# Nanobody edits against the Enterocin A immunity protein

Target, the bacterial Enterocin A immunity protein: MKWFAGGSERSVKALELIQNLQNSIEGKSEQKEISQLFQRYQSELESNASSVPFILSRMNVELFEVLTKHKINLSSEQLELLKELQKLSQIRYGY

Starting nanobody (numbered sequentially along the chain): EVQLVESGGGLVQAGGSLRLSCVASGIILKSYLVAWYRQPPGNERDWVATIFQDLTVYADSVKGRFTVSRDNAKNTLYLQMNSLEPEDTATYYCWDNKHDIWGQGTLVTVSS

Here is the predicted structure of the unmutated complex.
Amino acid sequence: MKWFAGGSERSVKALELIQNLQNSIEGKSEQKEISQLFQRYQSELESNASSVPFILSRMNVELFEVLTKHKINLSSEQLELLKELQKLSQIRYGY
Amino acid sequence: EVQLVESGGGLVQAGGSLRLSCVASGIILKSYLVAWYRQPPGNERDWVATIFQDLTVYADSVKGRFTVSRDNAKNTLYLQMNSLEPEDTATYYCWDNKHDIWGQGTLVTVSS
């Protein structure tokens, strides 16, 4: 059990951060596009289709495009969640 | 009070280059998602580029020609524009996501 935690630990952390972001953006029409975006990347993380940094790098690009095109304001809490996600996406080898 | 002030616009010949600046006060740009937009005459504002931490993202129309960067010591956001075309003519704005604050804009005119 614990020997699987290393690689899956980063995936679990990423999924936790994404779920917290998802919960925090309820109630706006632009939330639907962001929610669908998060669901797609959650599925990729769960399937282990590629490494966590590569999945998150693609998600960050798409997310920033949506946030800026729709001028979606983020709270301080949401910005901290994004900072944590970016740290996971910057790990090149196996994380 | 949060303020963003754009500068560096002007008249430039097609194929030329220009660097825009956005000086911030009341916030530390490094901590926020900030973006450049442009508004062509008679049109809506279009997104140009975004920077957050070390991640930069560009609209397809400017990829390879424009570069966004940030000088944290000067609390300033830059937009380096190369290979300018007449369709790049617009008023350019910087925008801070957290506070939903815009600058007053700086006009760029690209002549053919």

All structures and outcomes here are computed predictions of the binding interface, not measurements.

## L55F and K98V

The binder's L55, in CDR2, rests against target N60 and F64, while its K98, in CDR3, lies against target S76 and L79. With both edits, predicted affinity increases, and this candidate becomes the incumbent.

F55 adds target V61 to its neighbours, and V98 meets target L74 and L79. Binder S31 gains a backbone hydrogen bond to target K83, while binder F52 loses one to target Q86. Better nonpolar coverage may explain the gain, though neither edit can be credited alone.

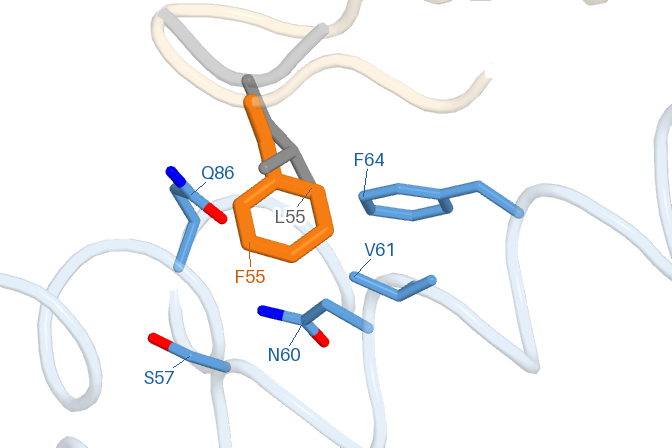
L55F beside target N60, V61 and F64, with the old side chain gray, the new one orange and target residues blue. Dashes in these pictures mark polar contacts in a single prediction; the text goes by what most predictions agree on, which may be fewer bonds.

## Y32Q and A35N

In CDR1, Y32 leans on target L79 and A35 only grazes target T68. Predicted affinity is about the same with these edits, so the incumbent stays.

Q32 keeps little contact with L79, and N35 remains at the fringe of T68. A ring at binder position 32 therefore seems dispensable, at least in this pairing.

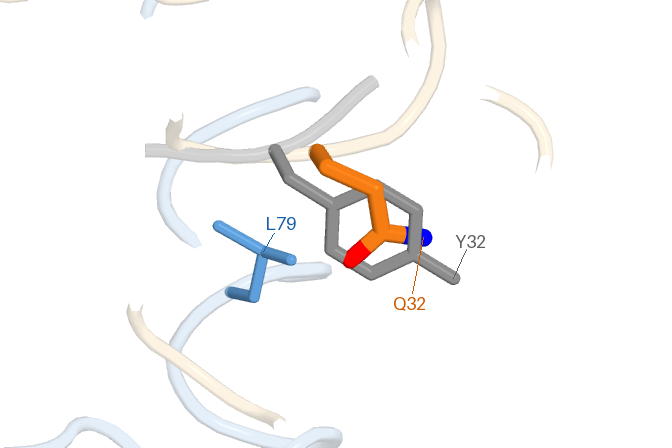
Y32Q near target L79.

## S31D, F55H and V57W

The backbone of binder S31 hydrogen-bonds to target K83. In CDR2, F55 covers target N60, V61 and F64, and V57 touches V61. The modelled interaction gets much weaker, and the edits are dropped.

The candidate cannot be placed reliably on the target. A more polar ring at 55 or a bulky indole at 57 could disturb this nonpolar patch, but the effects cannot be separated.

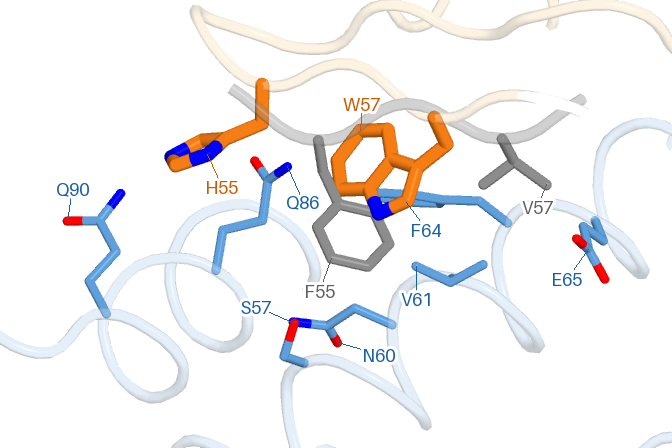
F55H and V57W around target N60, V61, F64 and E65.

## T50L

T50, in CDR2, hydrogen-bonds to target T68. Leucine here makes a far poorer predicted binder and is not kept.

No dependable binding geometry emerges. Leucine is larger and has no hydroxyl, so the site probably needs a small polar side chain.

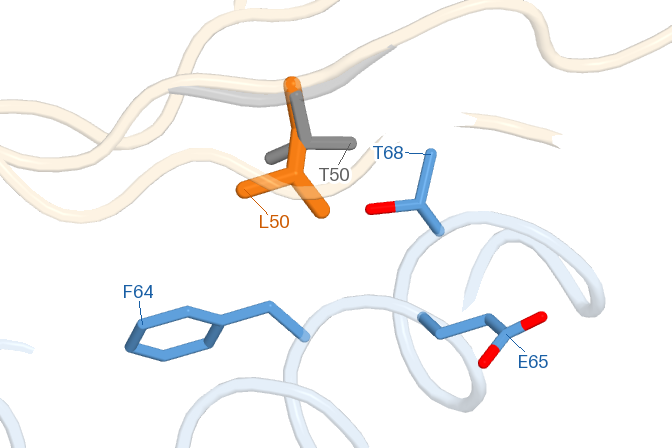
T50L overlaid on the earlier design's placement, near target F64, E65 and T68.

## Y32F, L33E and T50F

CDR1 residues Y32 and L33 contact target L79 and F64 respectively, and binder T50 bonds to target T68. Predicted affinity decreases sharply, leaving the incumbent in place.

The complex is too uncertain to read. Losing the T50 hydroxyl again could be enough, and a charge beside target F64 may add to the cost.

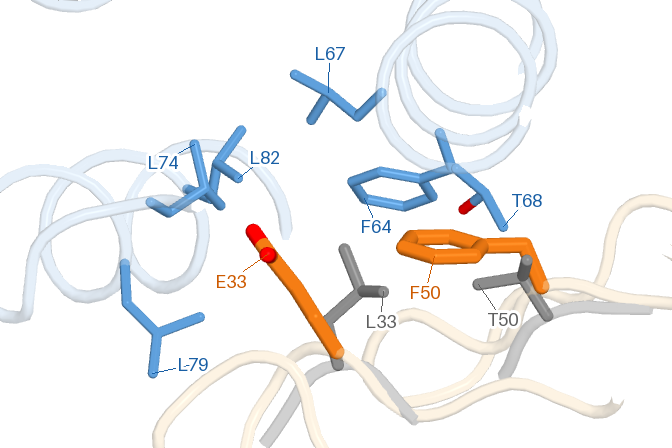
L33E and T50F overlaid on the earlier design's placement, near target F64, L67 and T68.

## S31G, F52L and V57W

Binder S31 bonds through its backbone to target K83, and binder V57 touches target V61. The CDR2 ring of F52 sits among target F64, L79, L82 and K83. This candidate is a poorer predicted binder and is set aside.

Its position on the target is unclear. Both candidates carrying W57 have fared badly, which hints at crowding, although glycine's flexibility or leucine's shape could also matter.

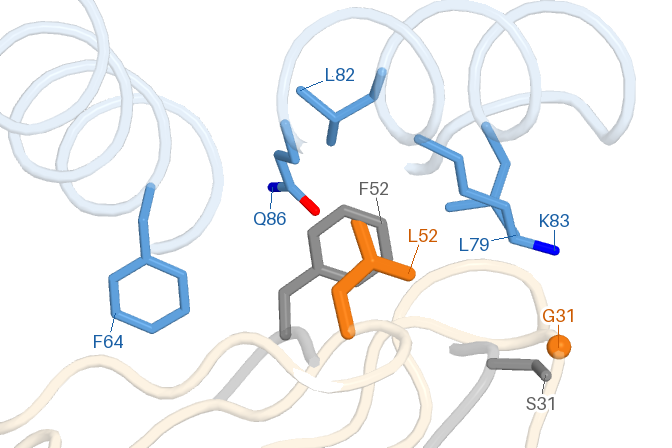
F52L and S31G with target F64, L79, L82 and K83.

## F55L and V98L

Binder F55 lies over target N60, V61 and F64, and binder V98 against target L74 and L79. With leucine at both positions, the modelled interaction gets weaker, so the incumbent holds.

There is no trustworthy structure to interpret. Both sites stay hydrophobic, suggesting a problem of shape at one or both.

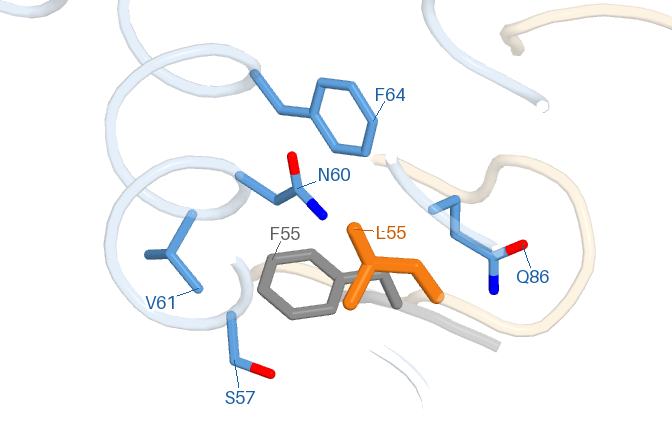
F55L beside target N60, V61 and F64.

## F52M

Binder F52 occupies the patch formed by target F64, L79, L82 and K83. Methionine leaves predicted affinity essentially unchanged and is not adopted.

M52 retains F64 and L82, gives up L79 and K83, and gains side-chain contact and a backbone hydrogen bond with target Q86. A long, flexible hydrophobe can apparently stand in for the ring.

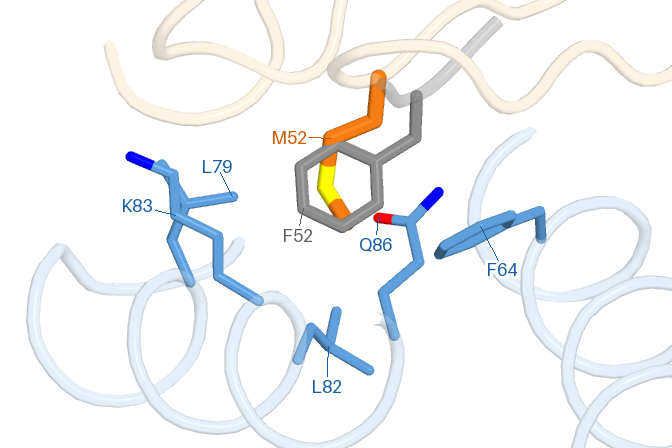
F52M among target F64, L79, L82, K83 and Q86.

## N97S and V98F

In CDR3, N97 hydrogen-bonds to the backbone of target I72 and L74 and also engages target N73. Its neighbour V98 touches target L74 and L79. Predicted affinity decreases, and neither edit is carried forward.

The model settles on no clear arrangement. Serine may be too short to reach the target loop, or phenylalanine too large for valine's place.

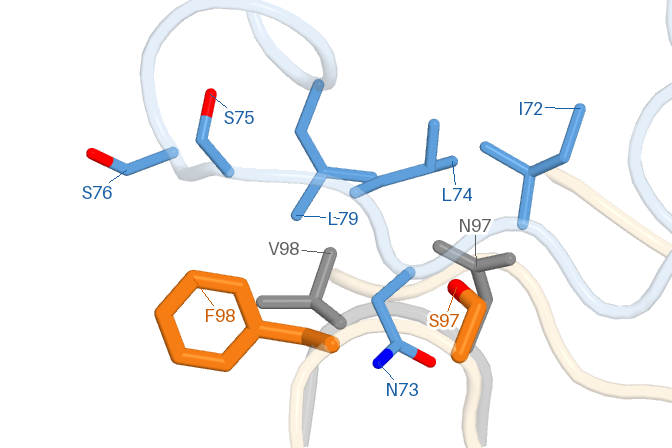
V98F and N97S along target I72, N73, L74 and L79.

## W95Y

W95, in CDR3, lies against target K71. The tyrosine candidate is a much poorer predicted binder and is discarded.

Its docking is uncertain. The broad indole may cover the lysine's aliphatic stem, or support CDR3, in a way that a smaller ring cannot.

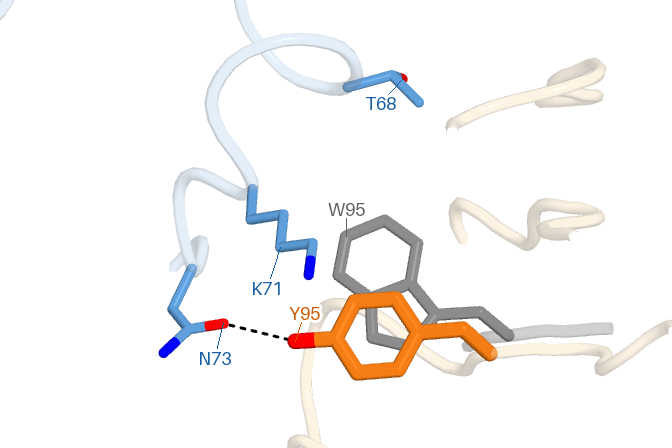
W95Y near target T68, K71 and N73.

## Y32V

The binder's Y32 rests on target L79. With valine, the modelled interaction gets weaker, and tyrosine stays.

No reliable contacts can be read. Since glutamine was tolerated alongside A35N, the cause may be valine's branching near the CDR1 backbone rather than loss of the ring.

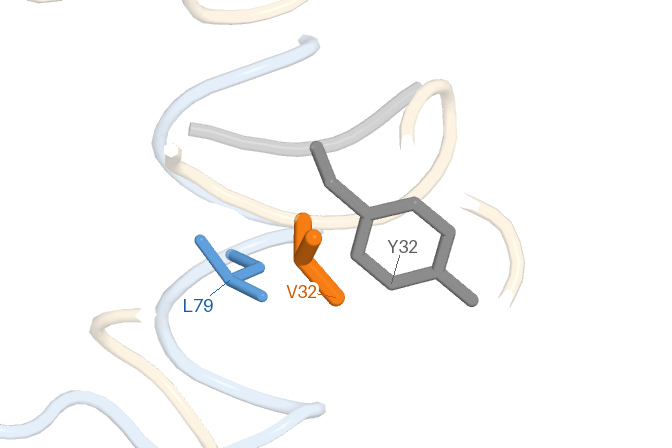
Y32V next to target L79.

## V57T

V57, in CDR2, touches target V61. Predicted affinity decreases with the similarly sized threonine, so the incumbent remains.

T57 trades V61 for contact and a hydrogen bond with target E65, and binder L33 loses its contact with target F64. An exposed hydrogen bond competes with water and probably fails to repay the lost nonpolar packing.

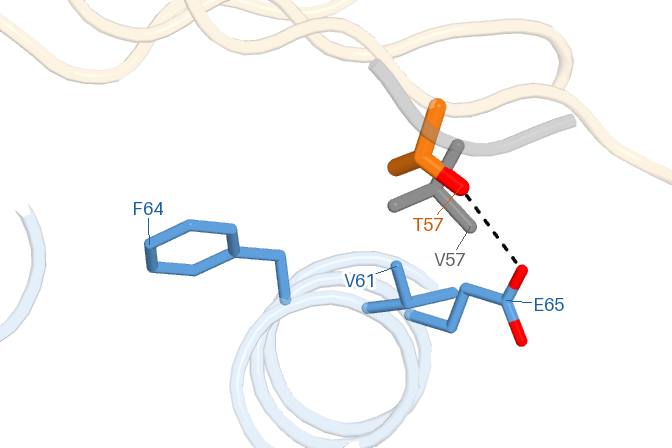
V57T with target V61, F64 and E65.

## Q53M

Q53, in CDR2, sits against target Q86. Methionine gives a better predicted binder, which takes over as the incumbent.

M53 keeps Q86 and also reaches target K83. Its nonpolar chain likely suits the methylene stems of these polar residues.

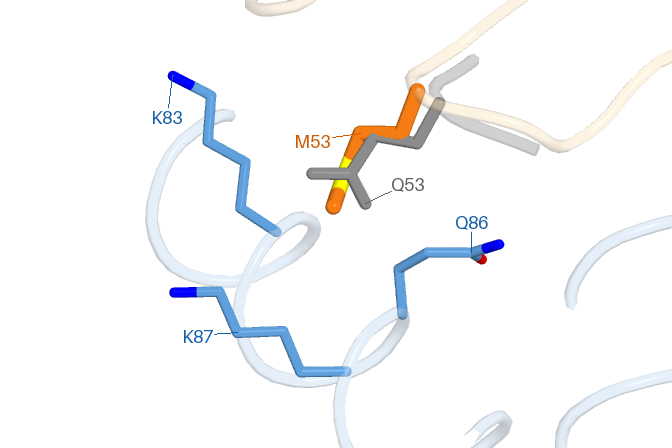
Q53M beside target K83, Q86 and K87.

## S31R

S31, in CDR1, makes a backbone hydrogen bond to target K83. The modelled interaction gets weaker with arginine, and the edit is dropped.

R31 keeps the same bond, so the contacts do not explain the loss. Repulsion between arginine and the lysine is one possibility.

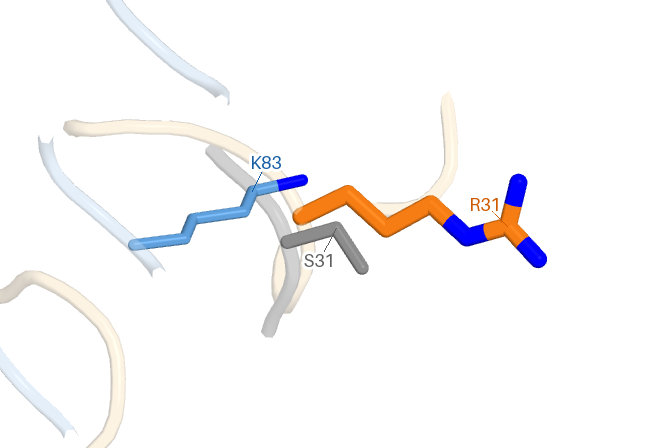
S31R near target K83.

## S31D, N97L and D100M

Binder S31 bonds to target K83, and binder N97 bonds to the target loop from I72 to L74. D100, in CDR3, touches target N73. Predicted affinity increases, and all three edits enter the incumbent.

L97 nestles among target L67, T68, I72 and L74, with a backbone-to-backbone hydrogen bond to L74. D31 and M100 keep their predecessors' contacts. Binder L33 and A35 now meet target T68, and the backbone of framework R45 bonds to target K71. Filling a hydrophobic recess and placing an acid near K83 could both help, but no edit is isolated.

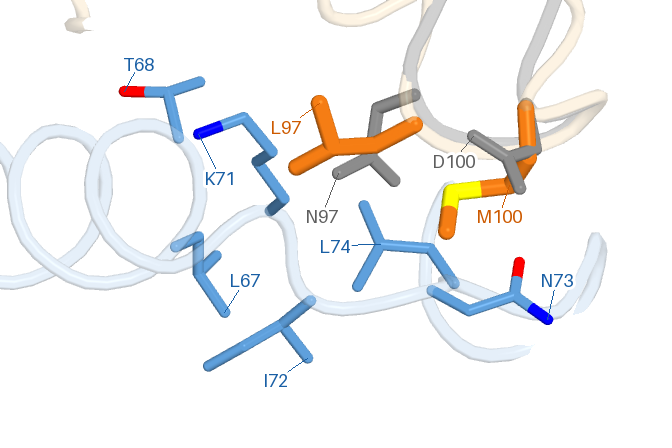
N97L and D100M against target L67, T68, I72, N73 and L74.

## F55L

In the incumbent, binder F55 touches target V61 and F64. Restoring leucine makes the modelled interaction stronger, and the edit is kept.

L55 reaches target N60 as well, while binder D54 gains hydrogen bonds to target Q86 and Q90. The smaller side chain may let CDR2 settle closer. Its earlier loss alongside V98L could reflect that partner edit or the different background.

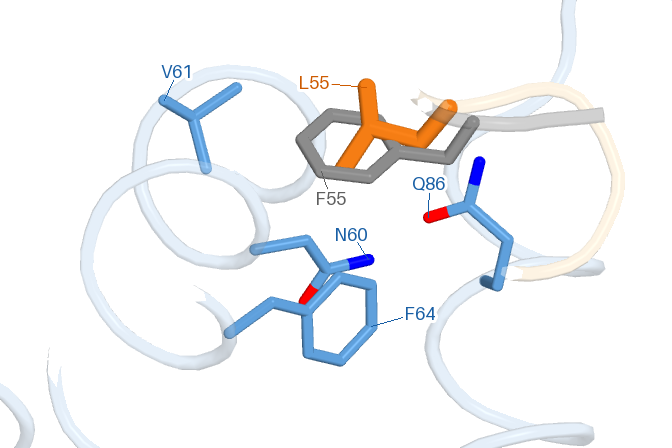
F55L with target N60, V61, F64 and Q86.

## The resulting design

The best design overall: EVQLVESGGGLVQAGGSLRLSCVASGIILKDYLVAWYRQPPGNERDWVATIFMDLTVYADSVKGRFTVSRDNAKNTLYLQMNSLEPEDTATYYCWDLVHMIWGQGTLVTVSS

It differs from the start by S31D, Q53M, N97L, K98V and D100M. Its predicted affinity is far higher, though the modelled interface is only moderately confident.

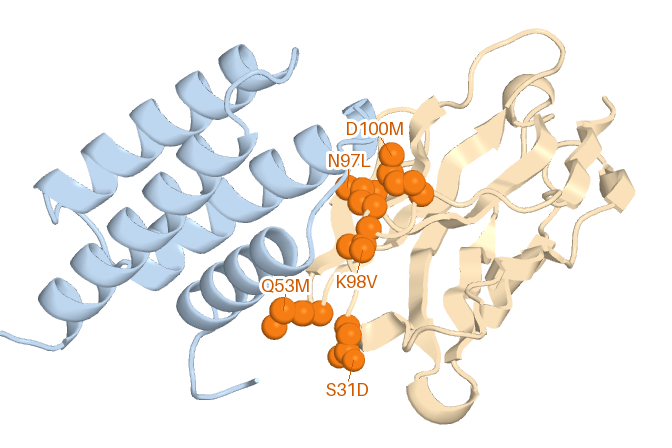
The final complex, with the target pale blue, the binder pale orange and side chains changed from the start as orange spheres.

## What this target wants

The predictions favor nonpolar coverage of the target's helices. On the binder, that means phenylalanine or methionine at 52 against target F64 and L82, and methionine at 53 along target K83 and Q86. Leucine at 55 and valine at 57 suit the area around target V61. Near target L74, the favored design has leucine at 97 and valine at 98, though both arrived with other edits.

Binder T50, bonded to target T68, and binder W95, against target K71, appear especially important. Framework Y37, W47 and W102 also contact this region, but their role is untested.

The predictions disfavor large hydrophobes at binder position 50, tyrosine at 95, arginine at 31, valine at 32 and threonine at 57. Extra bulk at 57 or 98 and a charge at 33 are also suspect, on evidence from combined edits only.